The target was a GntR family transcriptional regulator domain-containing protein from Pseudomonadota, possibly just one domain of it: MLLLTIFDTLRKLAVHFDRMVLDGTMLELYEANLAFHRQLLVLGGNQELVDLIAEIRQRTSSAPVTQWRTCARIEQSGREHRLMIDASQHKDAEELKRLVRQHIIQN

The starting design was a 91-residue minibinder: MTRREQLAVALEARLRELRRLLRALRRLPRSQREFRRRNGDGSGYTPEQAATVRRFNRIARRLARRAKELIAIATAIAIDIFIDNENQAAQ

The two are predicted to dock like this:
């Protein structure tokens, strides 16, 4: 029940990110990516860890927009979102776990 | 004990370590946090200020890496539970 709602939200956020790639400002695109990441962290079911990462970002971030330097990185993020949604729809647990781990740890 | 349960126990054990690191991060003075936020990467710091910032950054980066590793484990457990529940409902 709760996990199904989380995946529906992830799908909507991935669509929103893709729209911001086409129509958004750099700030809107950055915020769309953060929203997807935050919801992905919530999937793990540990609010303490989610809050910790948010606090670390707040304490260490000085120029969040500068982390988005290349169109190639932006497009790769969008592709990773879509691959995760596709794996979820096919109920491919091993592929979904691989994609999520890669996305969280590498980013 | 199942593999999923073993991972859950490992997750809980590691969370205690992260709480200790978080307490260490929170003990830094608010003025040091404001200083870093206002001054960026610190090109004008005294040697003592620079050392403090380096320690803060080291602790923060380590904490971020460890938290991400634990979230990856936690999400793997959540995904397994979700897929198992979907398969049970289909039968």
């Amino acid at each position: 029940m709760l996990l199904l709602t989380i995946f529906d939200t992830l799908r909507k956020l991935a669509v929103h990110f893709d729209r911001m790639v086409l129509d958004g400002t750099m700030l809107e695109l950055y915020e769309a990516n953060l929203a997807f990441h935050r919801q992905l962290l919530v999937l793990g079911g540990n609010q303490e860890l989610v809050d910790l990462i948010a606090e670390i970002r707040q304490r260490t971030s000085s120029a969040p927009v500068t982390q988005w330097r290349t169109c190639a990185r932006i497009e790769q993020s969008g592709r990773e979102h879509r691959l995760m949604i596709d794996a979820s729809q096919h109920k491919d647990a091993e592929e979904l776990k691989r994609l999520v781990r890669q996305h969280i740890i590498q980013n | 004990m199942t593999r999923r349960e073993q991972l859950a126990v490992a997750l809980e054990a590691r969370l205690r370590e992260l709480r200790r690191l978080l307490r260490a991060l929170r003990r830094l003075p608010r003025s040091q946090r404001e200083f870093r936020r206002r001054n960026g990467d610190g090109s004008g710091y005294t040697p003592e200020q620079a050392a403090t910032v380096r320690r803060f950054n080291r602790i923060a980066r380590r904490l971020a890496r460890r938290a991400k590793e634990l979230i990856a484990i936690a999400t793997a457990i959540a995904i397994d539970i979700f897929i198992d529940n979907e398969n049970q409902a289909a039968q």

The site was largely helical. The binder's first helix lay against target Glu48, Leu49, Leu52, Glu55 and Arg59. Its second ran from Arg59, past Ile53 and Leu43, to the target's Leu3, Phe7 and the stretch from Lys91 to Arg101. Nothing here was measured in a laboratory: all structures and outcomes are computational predictions.

The first step replaced binder Ala76 with Met and scored level with the starting design. Both side chains rested against target Lys97. The pose shifted, but the longer methionine found no new partner, and alanine stayed.

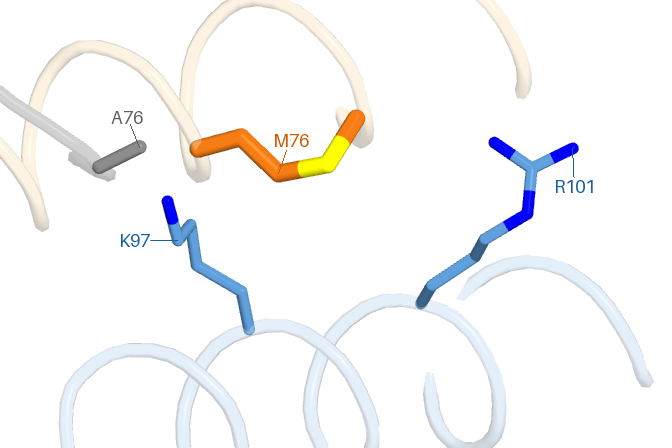
Ala76 to Met near target Lys97 and Arg101, with the old side chain gray, the new one orange and target residues blue. Dashes in these pictures mark polar contacts in a single prediction; the description keeps to bonds found in a majority of the models.

Changing the same Ala76 to Ser scored far above the starting design. Serine also lay against target Lys97, but the pose moved, bringing binder Leu11 onto target Asn46 and Leu49. A small polar group may suit this charged neighborhood, though its own contact did not explain so large a gain. This became the best design so far.

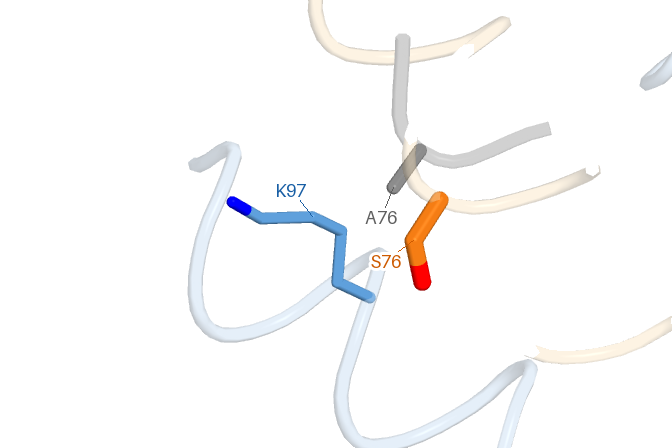
Ala76 to Ser beside target Lys97, with the old binder laid onto the new pose.

Next came Phe82 to Trp and Glu86 to Ile, both in the second helix, and the pair scored about even with the best design so far. The larger ring kept target Leu43 and traded Leu3 and Ile6 for Phe7, Ser88 and Leu96. Ile86 gave up a salt bridge to target Lys91 and instead touched that residue and Leu3. Neither replacement was kept from this step.

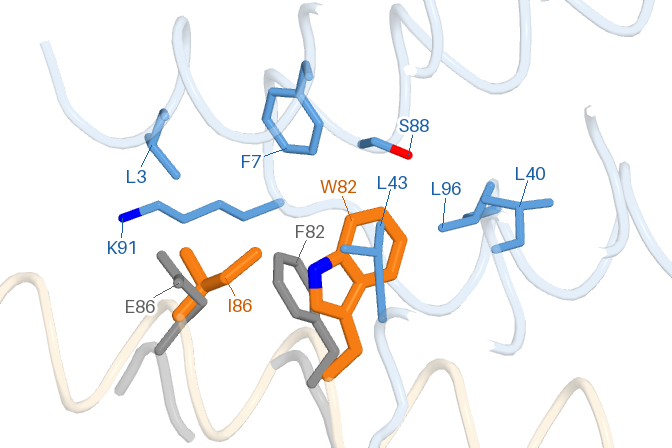
Phe82 to Trp and Glu86 to Ile among target Leu3, Phe7, Leu43, Ser88, Lys91 and Leu96.

Arg19 to Asn, together with Ala78 to Val, made little difference. In the first helix, Asn19 still met target Leu52 but lost the salt bridge to Glu48. In the second, valine settled against target Leu41, Leu43 and Gly44, which alanine had only grazed. A loss and a gain may have cancelled, and both were set aside.

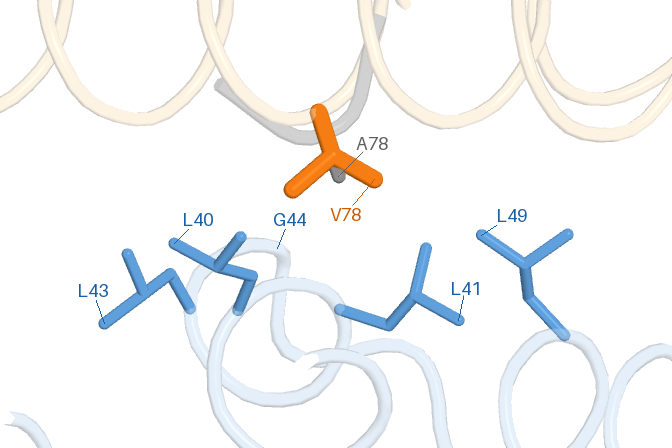
Ala78 to Val near target Leu41, Leu43 and Gly44.

With Ala74 to Gly, the design fell far below the best so far. Alanine had only brushed target Leu49 and Ile53, and glycine was similarly distant from Gly44 and Leu49. Glycine tends to destabilize helices, so a looser second helix seemed a likelier cause than lost contact. Alanine remained.

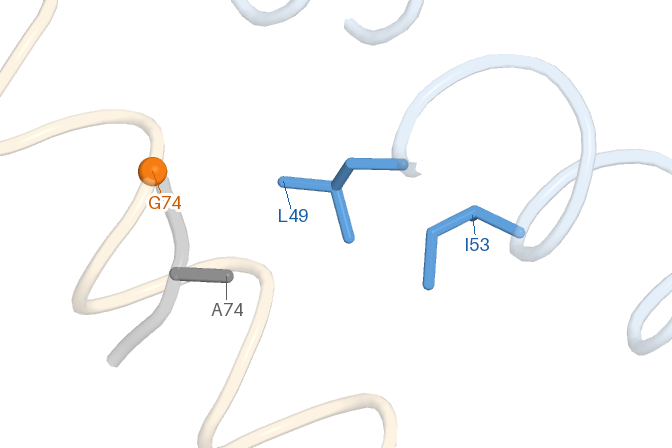
Ala74 to Gly near target Leu49 and Ile53.

Trimming binder Ile77 to Val scored much the same as the best design so far. Neither side chain made lasting contact with the target, so one carbon fewer probably mattered little. It was not adopted.

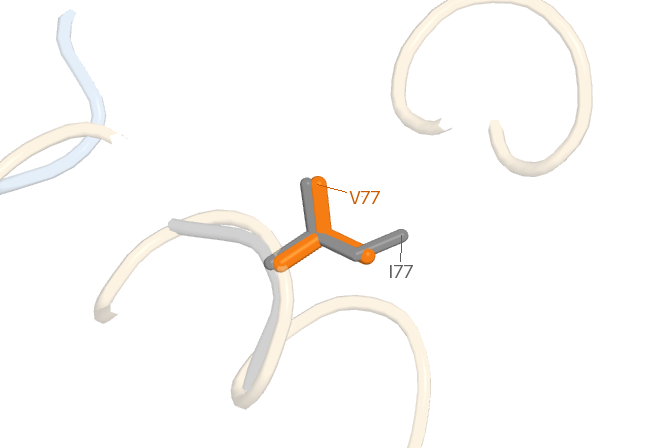
Ile77 to Val, with no target residue close enough to draw.

The following step combined Ala78 to His with Phe82 to His and scored far below the best so far. His78 pressed against target Leu43 and Gly44, while His82 met Leu3 and Phe7 but lost Ile6 and Leu43, and the pose shifted. Polar rings may be a poor match for this oily surface, though the blame could not be divided. Both were dropped.

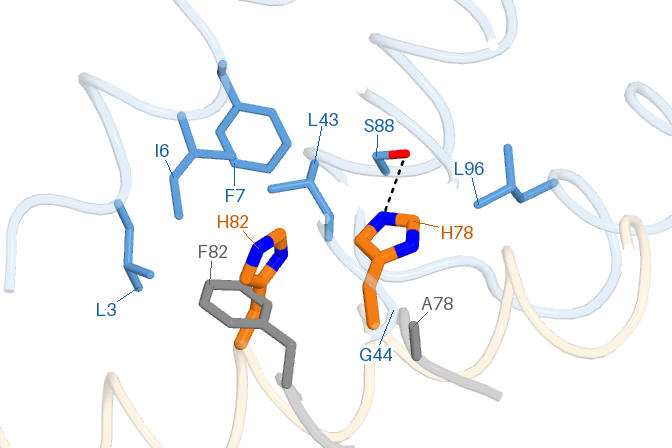
Ala78 to His and Phe82 to His near target Leu3, Phe7, Leu43 and Gly44, with the old binder laid onto the new pose.

Glu86 to Ile, this time alone, scored above the best design so far and took its place. The salt bridge to target Lys91 again gave way to packing against Lys91 and Leu3, while binder Phe82 gained target Ser88 and Leu96. Hydrophobic contact apparently served better here than the charge pair. The comparison also suggested that Trp82 had earlier cancelled this benefit.

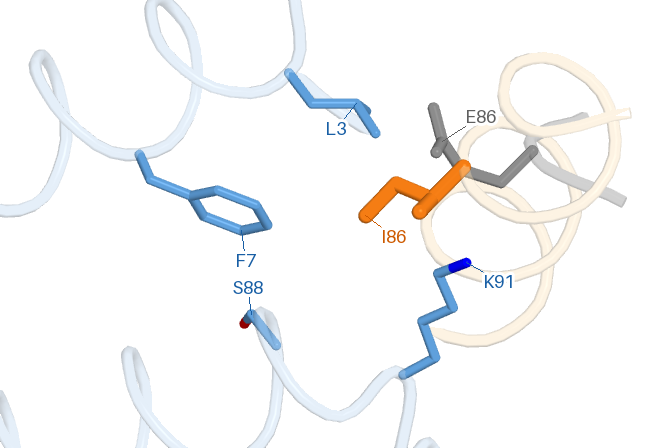
Glu86 to Ile near target Leu3, Phe7 and Lys91.

Pairing Ala74 to Gly with Phe82 to Trp scored below that new best. Gly74 hardly reached the target, whereas tryptophan spread to target Phe7, Leu10, Leu40, Met84 and Ile85 and hydrogen-bonded to Ser88. The pose shifted, and binder Leu21 and Leu25 left target Ile56. Given its earlier result, glycine was a plausible contributor, and the pair was discarded.

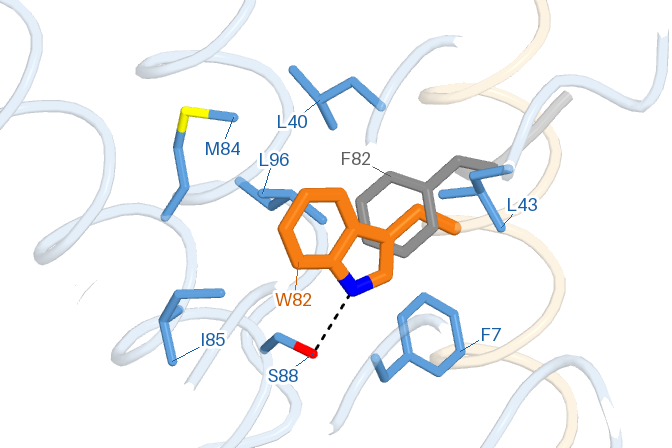
Phe82 to Trp among target Phe7, Leu40, Met84, Ile85 and Ser88, with the old binder laid onto the new pose.

Replacing binder Ile81 with Thr landed far below the best design so far. Isoleucine had only skimmed target Gly44, yet with threonine the complex could not be placed reliably. That light contact did not explain the drop; perhaps the hydrophobic side chain supported the binder's own structure. Isoleucine stayed.

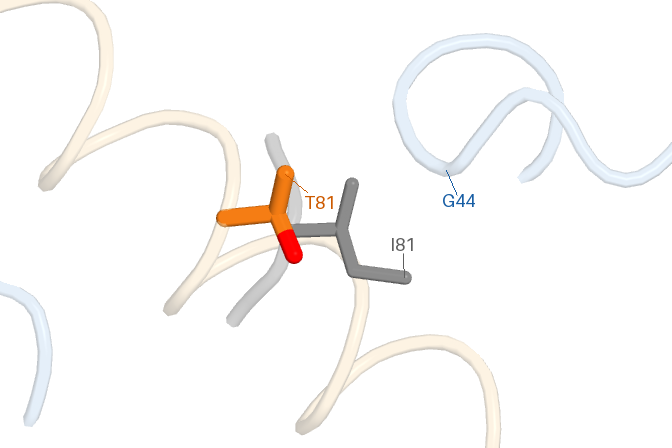
Ile81 to Thr near target Gly44.

Binder Gln49 to Arg left the standing essentially unchanged. This second-helix position had no lasting target contact with either side chain, so the added charge had no evident partner there. Glutamine was retained.

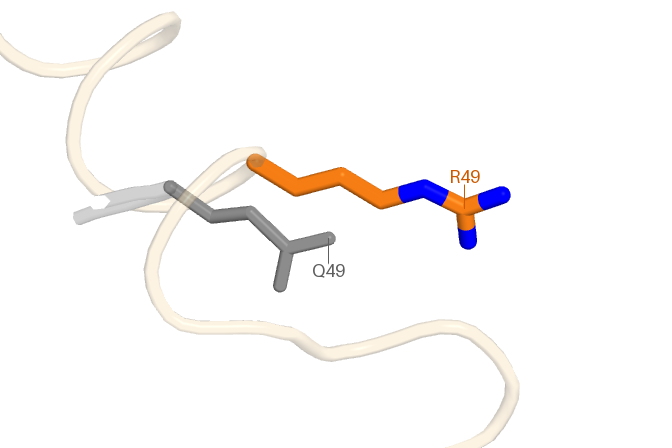
Gln49 to Arg, with no target residue near enough to show.

Leu11 to Gly and Ser76 to Asp together scored above the best design so far, and both were carried forward. Gly11 gave up the first helix's contact with target Asn46. Asp76 stayed against target Lys97 and added a salt bridge to Arg101. An acid between two basic residues was an appealing explanation, but neither replacement was tested alone.

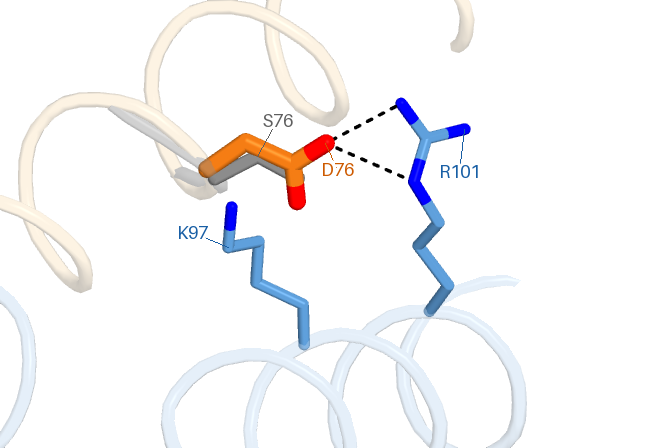
Ser76 to Asp beside target Lys97 and Arg101.

A step combining Arg19 to Tyr with Phe82 to Tyr came in below the best so far. Tyr19 exchanged the salt bridge to target Glu48 for a hydrogen bond and packing. Tyr82 kept phenylalanine's partners and hydrogen-bonded to target Ser88. The lost charge pair or a partly buried hydroxyl might have cost something, but the contacts did not settle it. Neither was kept.

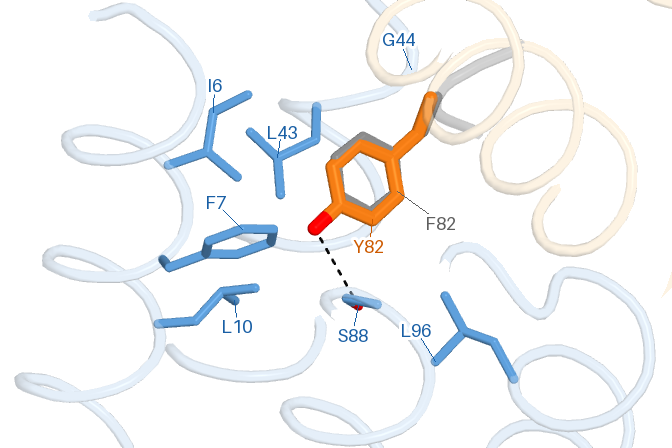
Phe82 to Tyr among target Ile6, Leu43, Ser88 and Leu96.

When Phe82 to Tyr was joined by Leu21 to Arg, the design scored far below the best so far. Leu21, in the first helix, had covered target Ile56, whereas arginine held no contact. Tyr82 gained target Phe7 but lost Ile6 and Leu96. Weaker hydrophobic packing at either position could have contributed, and both were rejected.

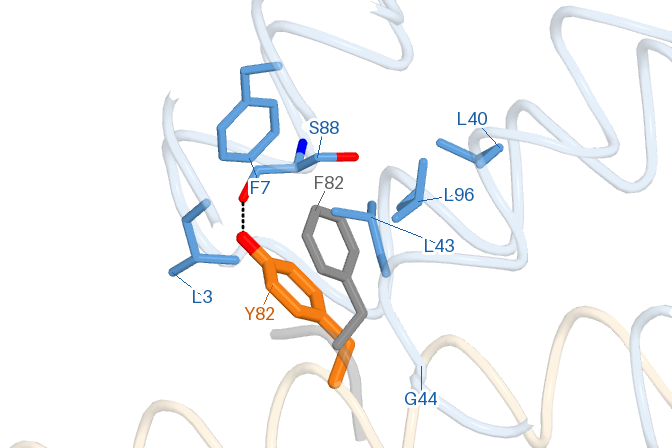
Phe82 to Tyr near target Phe7, Leu43, Ser88 and Leu96.

Binder Thr75 to Tyr scored on a par with the best design so far. Threonine had touched target Leu41; tyrosine also reached Val100 and Ile104 and hydrogen-bonded to the backbone of His37. There was evidently room for a ring, but more contact brought no predicted advantage, so threonine stayed.

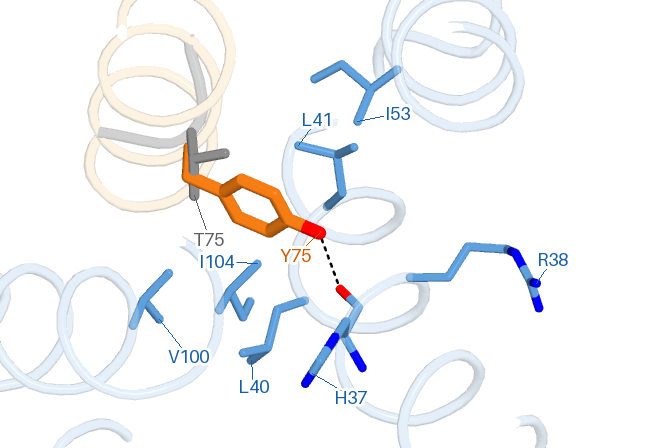
Thr75 to Tyr among target His37, Leu41, Val100 and Ile104.

Arg26 to Asn, in the first helix, scored neither clearly above nor below the best so far. Arginine had formed a salt bridge with target Glu55 while sitting near the like-charged Arg59. Asparagine hydrogen-bonded to Arg59 instead. Losing an attraction and a repulsion together may have balanced out, and Arg26 remained.

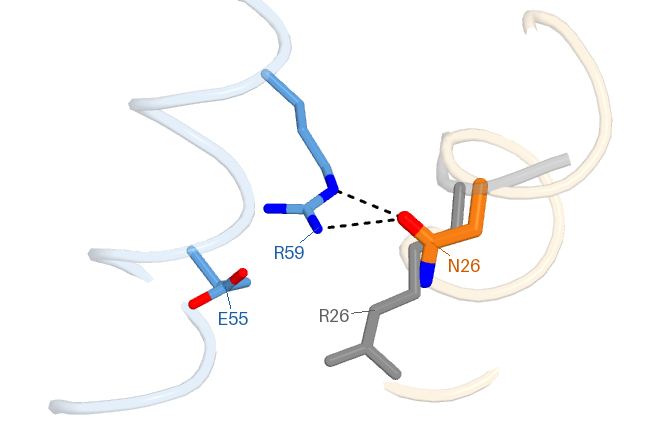
Arg26 to Asn near target Glu55 and Arg59.

Exchanging Leu15 for Ile in the same helix also finished about level. Isoleucine preserved the contacts with target Glu48 and Leu49 and added Leu52. Either hydrophobic shape seemed acceptable, and leucine was kept.

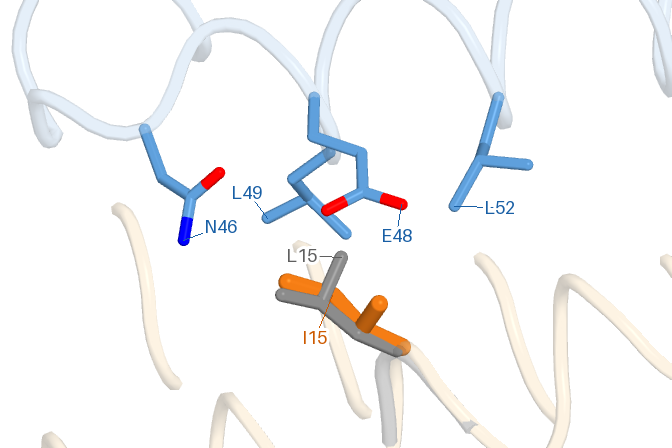
Leu15 to Ile near target Glu48, Leu49 and Leu52.

Leu25 to Phe with Phe82 to Gln scored far below the best design so far. Phe25 met the same target residues as leucine: Ile56, Arg59 and Thr60. Gln82 left target Ile6, Ser88 and Leu96 and hydrogen-bonded to the backbone at Leu40, Leu43 and Gly44. Losing the ring's packing was a plausible cause, although crowding by Phe25 could not be excluded. Neither was retained.

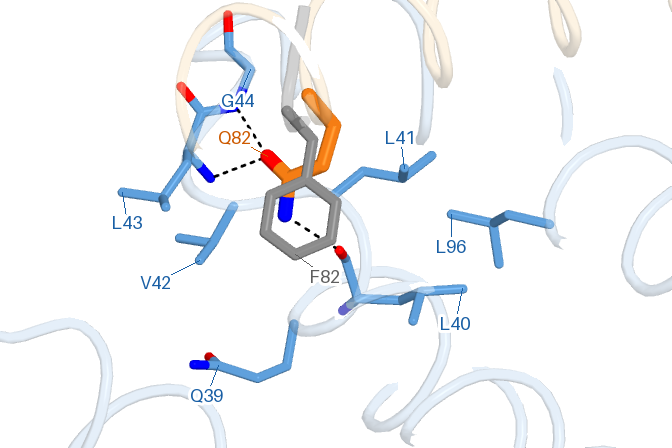
Phe82 to Gln near target Leu40, Leu43, Gly44 and Leu96.

The overall best design carried Leu11 to Gly, Ala76 to Asp by way of Ser, and Glu86 to Ile. It scored far above the start, with a confidently predicted interface. Its sequence was: MTRREQLAVAGEARLRELRRLLRALRRLPRSQREFRRRNGDGSGYTPEQAATVRRFNRIARRLARRAKELIAIATDIAIDIFIDNINQAAQ

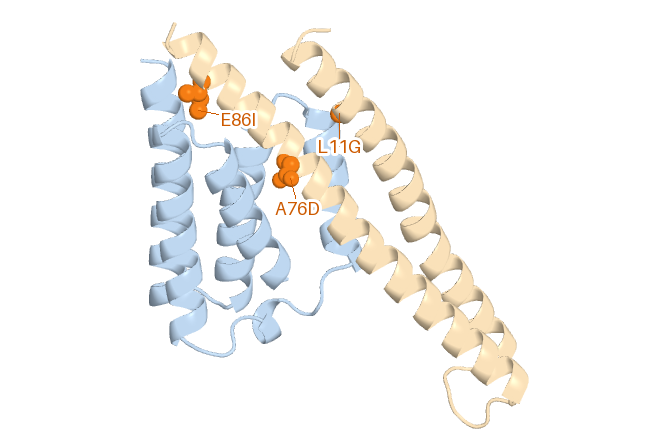
The final complex, with the target pale blue, the binder pale orange and side chains that differ from the start as orange spheres.

So what did this target want? The predictions favored hydrophobic side chains along both binder helices. Leu15, Leu18, Leu21, Leu22 and Leu25 covered the target's helix from Glu48 to Thr60, while Ile71 met target Ile53 and Ile79 met Leu96 and Val100. Binder Phe82 sat among target Ile6, Leu43, Ser88 and Leu96, and position 86 did better as isoleucine than as glutamate, reaching target Leu3 and Lys91.

Beside target Lys97 and Arg101, the predictions favored a short polar or acidic residue at binder position 76. Binder Arg19, Arg26 and Asp80 supplied salt bridges to target Glu48, Glu55 and Lys97, although the bridge from Arg26 appeared dispensable.

The clearest things to avoid were glycine at binder position 74 and threonine at 81, even though both positions lay only lightly against the target. No design that replaced Phe82 scored above the best of its time, though each carried a second replacement. Extra bulk or extra hydrogen bonds did not reliably improve predicted binding.